Interviewer: The target is a SUF system NifU family Fe-S cluster assembly protein from Bacteria candidate phyla.

Target sequence: MSIYQEIILDHFQQPRNAGNIKNPTKTTTVNNSLCGDKIKMDICIKGDKIIDIKFFGKGCVISQASASLLTEHAKGKTKQELKKMTKTDIINLLKIDLGPNRIKCALLPLEALHKLLIE

Starting nanobody sequence: EVQLVESGGGLVQPGGSLRLSCAASGSLSRILMMAWYRQAPGKGRELVAGIVELLGILYADSVKGRFTISRDNAKNTLYLQMNSLRPEDTAVYYCAFIAYLRGEWGPKEYWGQGTLVTVSS

The two are predicted to dock like this:
Amino acid sequence: MSIYQEIILDHFQQPRNAGNIKNPTKTTTVNNSLCGDKIKMDICIKGDKIIDIKFFGKGCVISQASASLLTEHAKGKTKQELKKMTKTDIINLLKIDLGPNRIKCALLPLEALHKLLIE
Amino acid sequence: EVQLVESGGGLVQPGGSLRLSCAASGSLSRILMMAWYRQAPGKGRELVAGIVELLGILYADSVKGRFTISRDNAKNTLYLQMNSLRPEDTAVYYCAFIAYLRGEWGPKEYWGQGTLVTVSS
Repeated sequence: MSIYQEIILDHFQQPRNAGNIKNPTKTTTVNNSLCGDKIKMDICIKGDKIIDIKFFGKGCVISQASASLLTEHAKGKTKQELKKMTKTDIINLLKIDLGPNRIKCALLPLEALHKLLIE
Repeated sequence: EVQLVESGGGLVQPGGSLRLSCAASGSLSRILMMAWYRQAPGKGRELVAGIVELLGILYADSVKGRFTISRDNAKNTLYLQMNSLRPEDTAVYYCAFIAYLRGEWGPKEYWGQGTLVTVSS
């Protein structure tokens, strides 16, 4: 098992920022009909920074690990920094080779985050 | 309620084989991971082998080529075929499922009580 597969399993089994925020600044839910994944994401914003972020939902191992990695990365970042994130940034967080079907599952948490950042 | 029951452990000489079984009872809606873990005395629990949605079958490097994980979906049963056993394989082996229940959003971990495997001359 590669070190990157170990990181994915760690973030799947011990997700960072899993749960709900009691009084979030914004909340959203996104889904991917291809894999049946559904993710709710809550954020708290203070000024231009994300001061808290949580996710919860039904997803494959890839989407859950991606959500854990993304939310860990996003905490403390500015809205501007996070708006600039792309597909390449998600691939770099996961560091494994993803086929076209798997990449859509990996991008679902970023889709949720970008939706939350629209004013 | 979901329950996992392991069987097939025992005492075996080095070079021998054992087959572990894990039977799941109860209603699971989507299984994300089915795995064997082990814990040797005085050590932490480690992943031995797993069947993981979208990642496929994964093995710890220490057991690769000697152990084979498999499943029987019709019986909700997970297996571990352990060949060429070594004294360092001595541990309590645990079955674990990570799955969604119907109507729940977050996945839950289900663990068996463990089965002892002793490899000794």

Designer: Nothing here is measured; every structure and outcome is a computed prediction.

Interviewer: Numbering sequentially along each chain, take Y100G in the binder's CDR3. The tyrosine rests against target K58 and hydrogen-bonds to the backbone of G59. With only that difference, would binding stay the same?

Designer: No, it is predicted to decrease, and the variant has no reliable pose. Glycine removes both ring and hydroxyl, and probably loosens the loop. The starting design remains the incumbent.

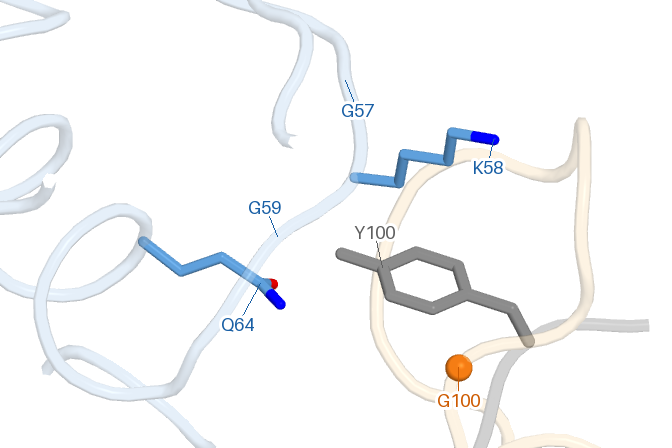
Y100G beside target K58 and G59, with the old side chain gray, the new one orange and target residues blue. These views use one predicted model apiece and draw its polar contacts as dashes; a bond that most other predictions lack is treated as absent in the text.

Interviewer: In CDR1, R30 forms a salt bridge with target D37, and L32 touches target F12. True or false: R30S with L32F weakens binding.

Designer: True, as predicted, and the pose becomes uncertain. Serine cannot make the salt bridge and phenylalanine may crowd F12, but either could be responsible.

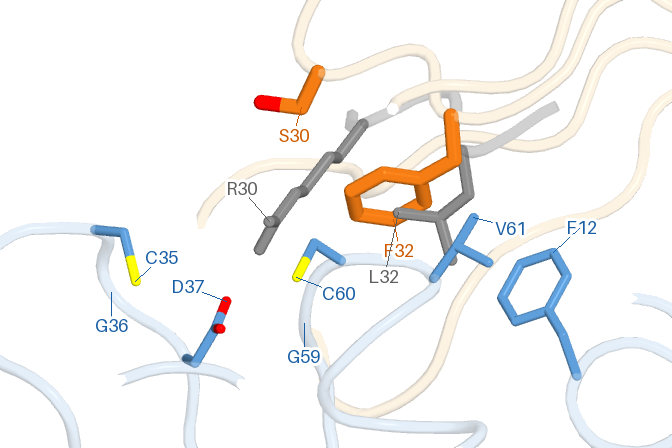
R30S and L32F near target F12 and D37.

Interviewer: Binder L55 contacts target I62, L58 contacts M1 and L9, and I98 contacts F12 and Q13. Are L55I, L58F and I98V together favourable?

Designer: Unfavourable in the model, with no dependable pose. All three stay hydrophobic, which suggests shape matters here, though I cannot single one out.

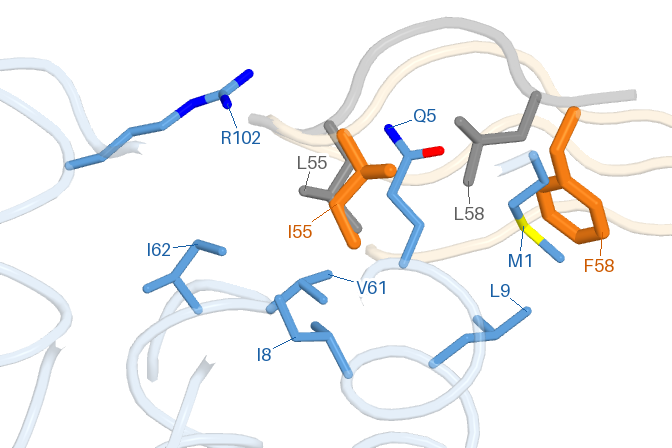
L55I and L58F near target M1, L9 and I62.

Interviewer: Binder S29 in CDR1 only grazes target K58. Is binding gained or reduced with S29D?

Designer: Neither; predicted binding is about the same. Aspartate forms a salt bridge with K58, but an exposed charge pair may barely repay the cost of shedding water. Serine stays.

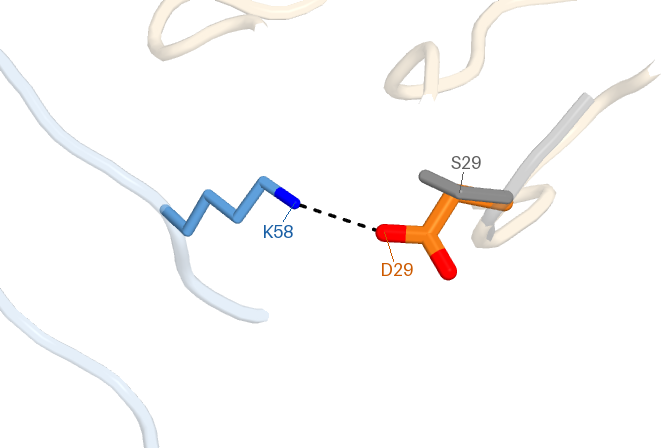
S29D beside target K58.

Interviewer: G106 in CDR3 brushes target F56 and G57. Does G106Y make a better binder than the incumbent?

Designer: No, they are predicted to be on par. Tyrosine lies against target A18 and F56 and hydrogen-bonds to the backbone of G19. Those added contacts bring no evident benefit, so glycine stays.

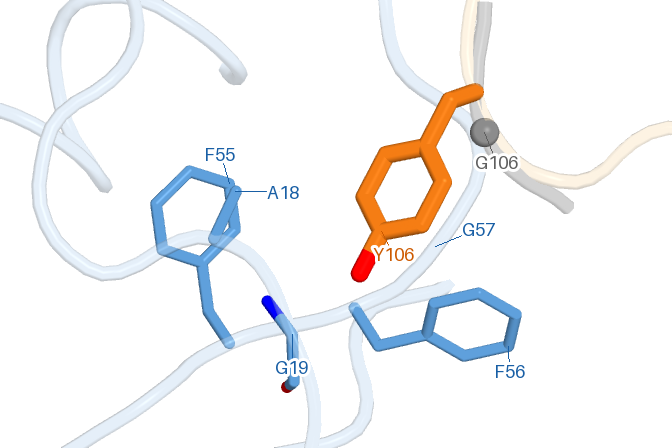
G106Y near target A18, G19 and F56.

Interviewer: Return to binder R30, the partner of target D37. Predict the consequence of R30K.

Designer: Probably weaker engagement, and the model cannot settle on a pose. Lysine keeps the charge, so arginine's longer reach and flat, multiply hydrogen-bonding tip seem to matter.

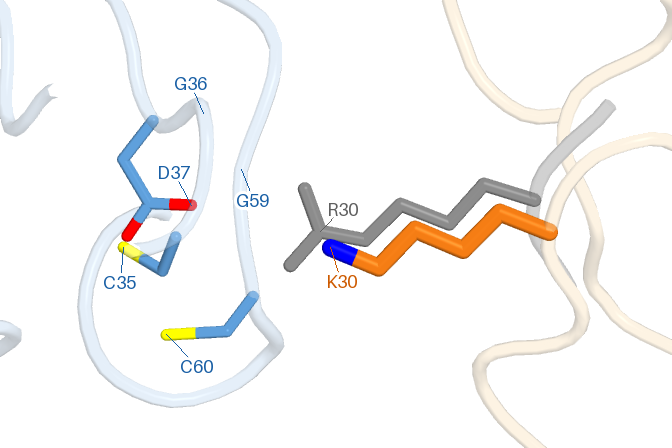
R30K near target C35 and D37.

Interviewer: Binder L32 touches target F12, while M33 touches F12 and Q13. If L32V and M33L were the only differences, would binding stay the same?

Designer: No, it is predicted to increase, making this the incumbent. Valine still meets F12, while leucine only skims L9 and Q13. Binder R30 gains contact with target G59, and binder L54 loses target I62. The loop may seat better, but this variant alone cannot say which substitution helps.

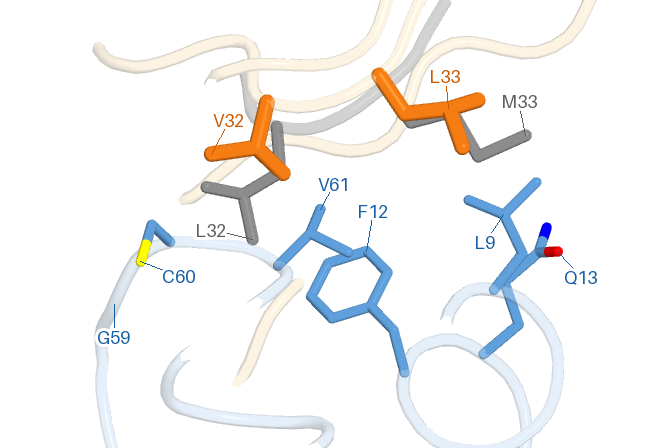
L32V and M33L near target L9, F12 and Q13.

Interviewer: In CDR3, I98 contacts target F12 and Q13, and W105 covers K38, K40, F56 and G57. True or false: I98V with W105F weakens binding.

Designer: True, predicted binding is far weaker, with no trustworthy pose. Both side chains shrink, and phenylalanine may cover too little of that strand surface, although their effects are not separated.

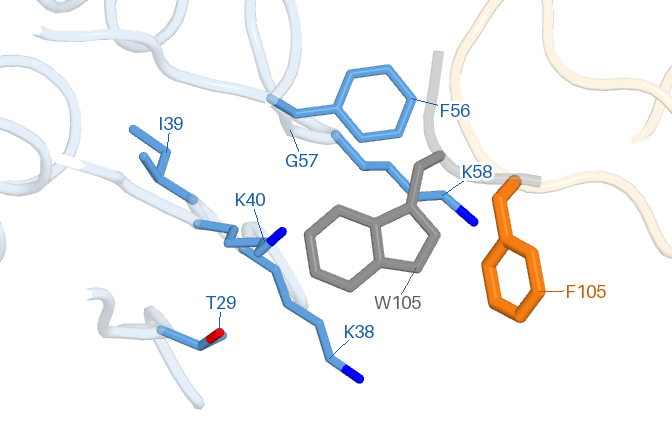
W105F, laid onto the earlier design's pose, near target K38, K40, F56 and G57.

Interviewer: Binder V32 sits against target F12, and Y100 against K58 and G59, with a hydrogen bond to the latter's backbone. Is V32W with Y100S favourable?

Designer: Strongly unfavourable in the prediction, and no convincing pose emerges. Tryptophan may be too bulky beside F12, while serine gives up the ring, as glycine did. Either could do the damage.

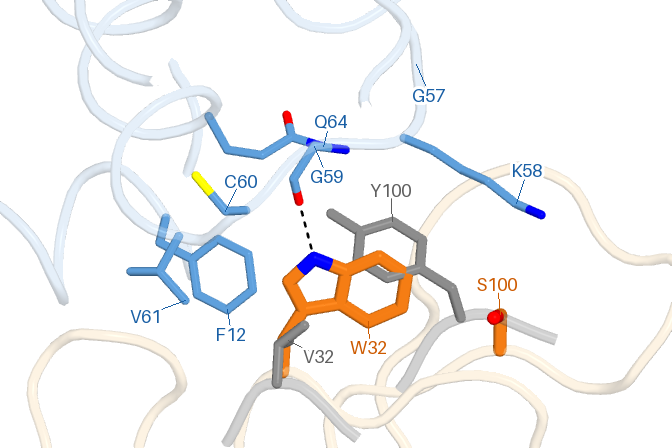
V32W and Y100S near target F12, K58 and G59.

Interviewer: L58 in CDR2 contacts target M1, Q5 and L9, and L101 in CDR3 grazes K58. Is binding gained or reduced with L58I and L101P?

Designer: Reduced, the model says. Isoleucine keeps M1 and L9 but loses Q5, and proline makes no lasting contact. Proline also restricts the backbone and removes an amide hydrogen, which might disturb CDR3.

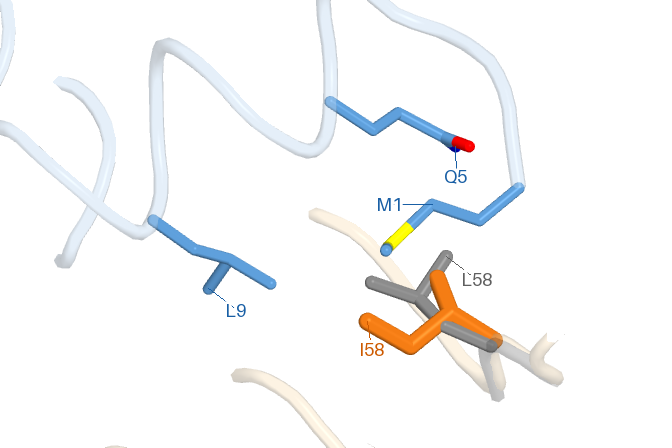
L58I near target M1, Q5 and L9.

Interviewer: Binder L33 only skims target L9 and Q13. Does going back with L33M make a better binder than the incumbent?

Designer: Yes, it is predicted to be better and becomes the incumbent. Methionine settles against L9, probably because its flexible, unbranched chain reaches further. Only L32V now differs from the start, so valine accounts for the earlier gain.

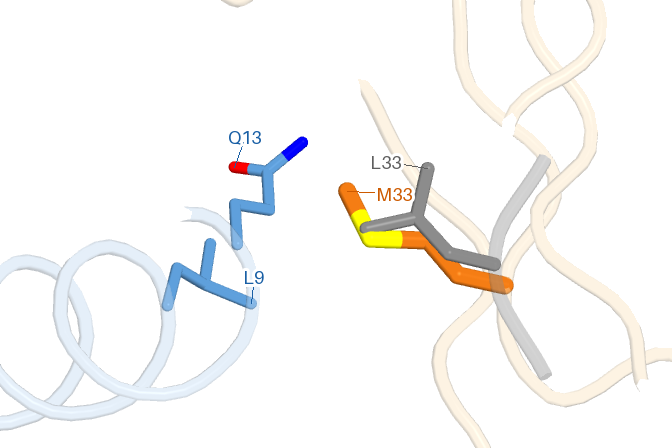
L33M near target L9 and Q13.

Interviewer: Binder R30 pairs with target D37 and touches G59. L58 touches target M1, and Y59 hydrogen-bonds to M1, backbone to backbone. Predict the consequence of R30M, L58I and Y59W.

Designer: Probably much weaker engagement. Methionine keeps G59 but loses the salt bridge, isoleucine touches M1 and L9, and tryptophan preserves the backbone bond. The lost arginine is my main suspect, given R30K, but it is not isolated here.

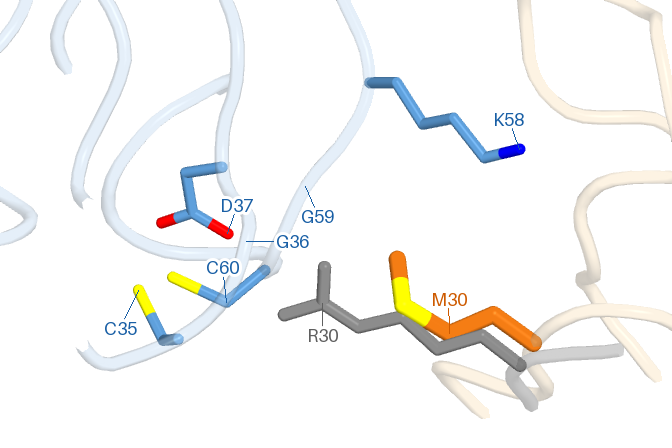
R30M near target D37 and G59.

Interviewer: Binder Y100 lies on target K58 and G59, hydrogen-bonding to G59, and P107 touches target F12. With only Y100H and P107S, would binding stay the same?

Designer: No, it is expected to decrease. Histidine keeps the tyrosine's contacts, but serine leaves F12, and binder E53 loses target C60. A smaller ring or a loop loosened by losing proline could explain it.

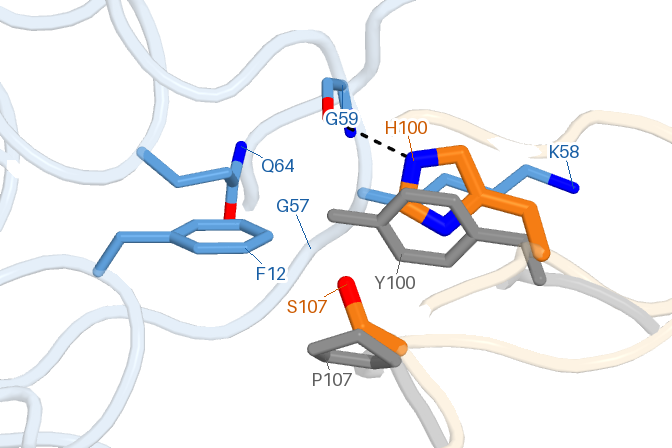
Y100H and P107S near target F12, K58 and G59.

Interviewer: L54 in CDR2 contacts target C60 and C105, and its backbone hydrogen-bonds to target R102. True or false: L54G weakens binding.

Designer: False, predicted binding strengthens, and this becomes the incumbent. Glycine only brushes target I62 and R102, but binder E53 gains a backbone-to-backbone hydrogen bond with target V61, and binder L55 reaches target I8. Glycine's flexibility probably lets its neighbours fit more closely.

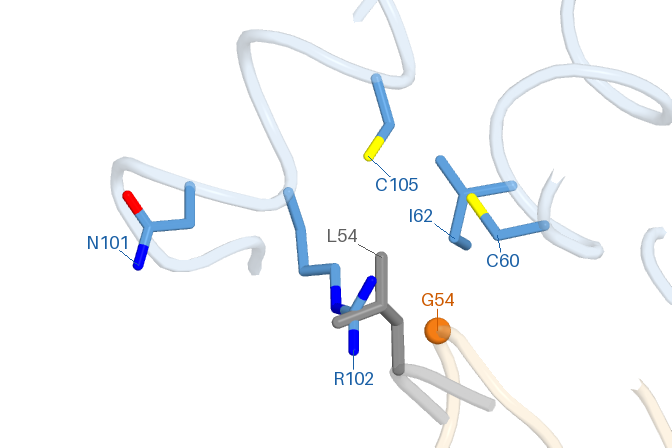
L54G near target C60, I62, R102 and C105.

Interviewer: M34 in CDR1 has no persistent contact with the target. Is M34K favourable?

Designer: It is predicted to be highly unfavourable. Lysine makes no lasting contact either, so the interface contacts don't explain it. This position usually points into a nanobody's core, where a buried charge could unsettle the loops.

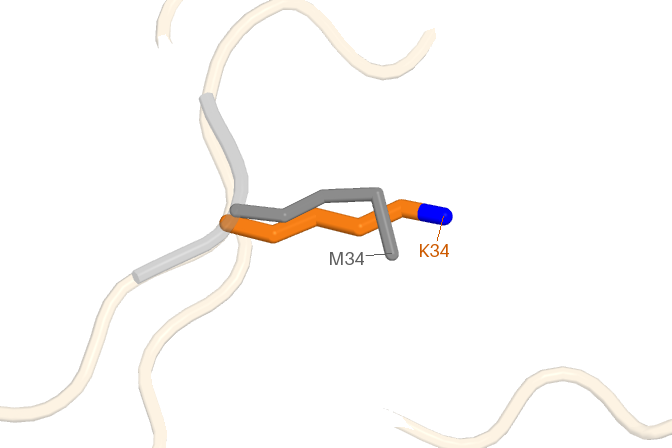
M34K, with no target residue close enough to be drawn.

Interviewer: Binder Y59 has its backbone bond with target M1, and I98 contacts target F12 and Q13. Is binding gained or reduced with Y59W and I98L?

Designer: Reduced, in the prediction. Both positions keep their contacts, while binder L58 adds target Q5 and binder P107 adds F12. The contacts offer no explanation for the decline.

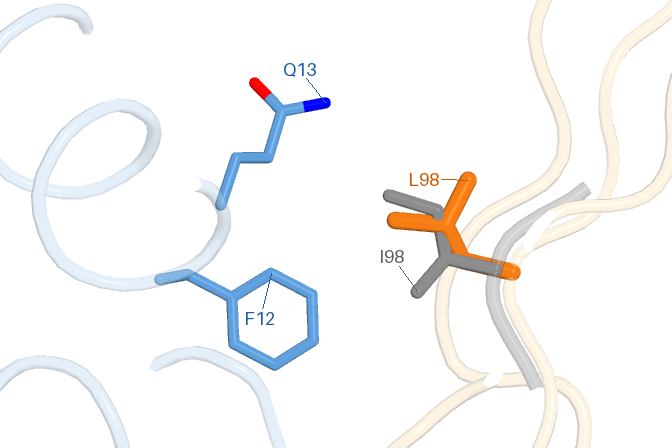
I98L near target F12 and Q13.

Interviewer: Binder W105 spans target K38, K40, F56 and G57. Does W105R make a better binder than the incumbent?

Designer: No, it is predicted to be poorer. Arginine retains only F56. It lacks the broad ring that can lie along the lysines' hydrocarbon stems, and their positive charges probably repel it.

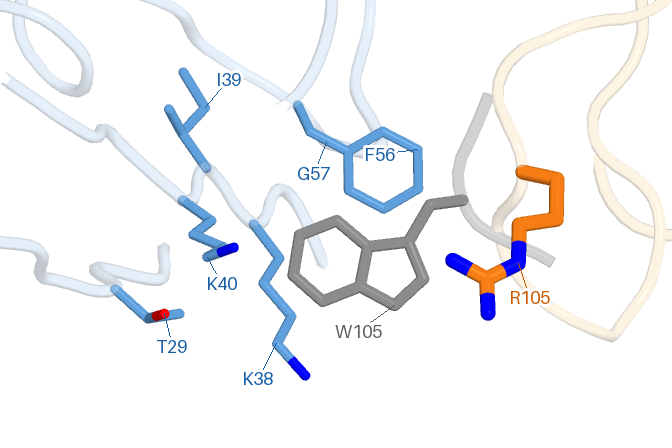
W105R near target K38, K40, F56 and G57.

Interviewer: Take binder Y59 alone, with its backbone bond to target M1. Predict the consequence of Y59H.

Designer: Probably no change in engagement. The bond persists, as it does with tryptophan, presumably because it needs no side-chain atoms. Binder P107 picks up target F12 without evident benefit, and tyrosine stays.

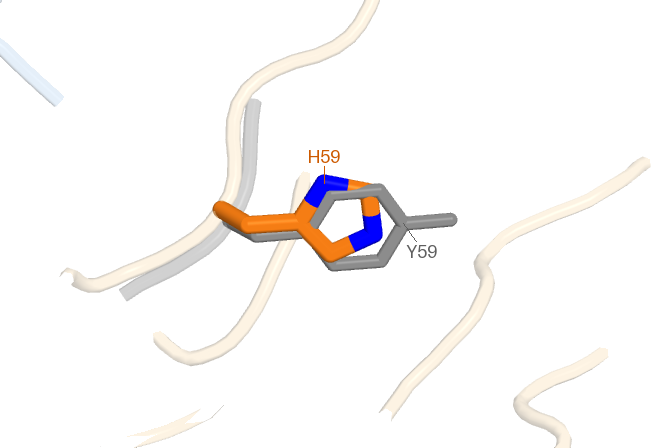
Y59H, with no target residue near enough to be drawn.

Interviewer: In CDR3, I98 touches target F12 and Q13, while G103 and K108 make no lasting contact. With only I98T, G103R and K108R, would binding stay the same?

Designer: No, it is predicted to increase, giving a new incumbent. Threonine keeps F12 but loses Q13, and neither new arginine steadily touches the target. The backbones of binder L101 and R102 now hydrogen-bond to target K58. That suggests a better-positioned loop, though no single substitution can take the credit.

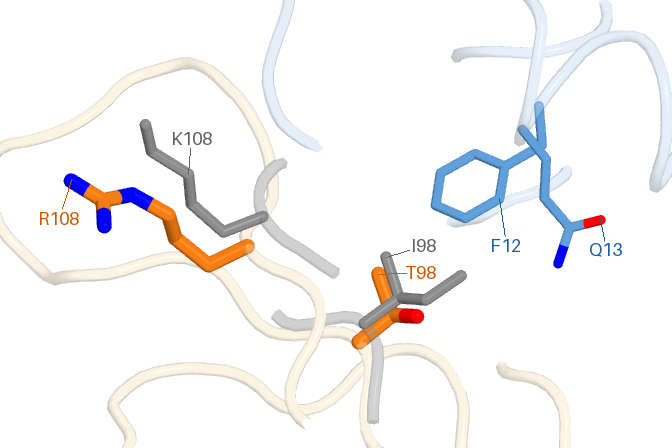
I98T and K108R, with target F12 and Q13.

Interviewer: Which design is best overall?

Designer: That one, carrying L32V, L54G, I98T, G103R and K108R. It is predicted to bind far better than the start, with a confidently modelled interface.

Final sequence: EVQLVESGGGLVQPGGSLRLSCAASGSLSRIVMMAWYRQAPGKGRELVAGIVEGLGILYADSVKGRFTISRDNAKNTLYLQMNSLRPEDTAVYYCAFTAYLRREWGPREYWGQGTLVTVSS

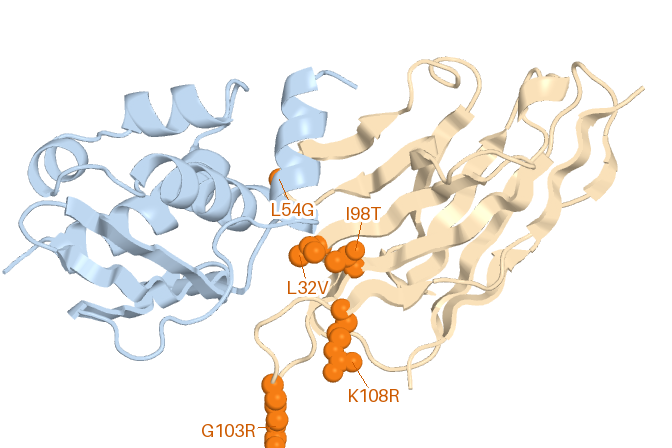
The whole final complex, with the target pale blue, the binder pale orange and side chains that differ from the start as orange spheres.

Interviewer: What does this target want from a binder?

Designer: The predictions favour well-fitted, mostly hydrophobic side chains against its helices: binder V32 and T98 on target F12, M33 on L9, and V52, L55 and L58 across M1, I8, L9, V61 and I62. Glycine at 54 appears to help CDR2 settle there.

They also favour arginine at 30, reaching target D37 and the backbone of C35, tyrosine at 100 against K58 and G59, and tryptophan at 105 over K38, K40, F56 and G57. Hydrogen bonds complete the modelled interface: the backbones of binder E53 and Y59 meet target V61 and M1, the CDR3 backbone meets K58, and framework Y37 meets Q13.

The predictions argue against replacing R30 even with lysine, stripping the ring from 100, or putting positive charge at 34 or 105. Variants with aromatics at 32 or substitutions at 58 also fare worse, though always alongside other changes. Extra contacts from 29 or 106 bring no predicted gain; what seems to count is how well the loops seat.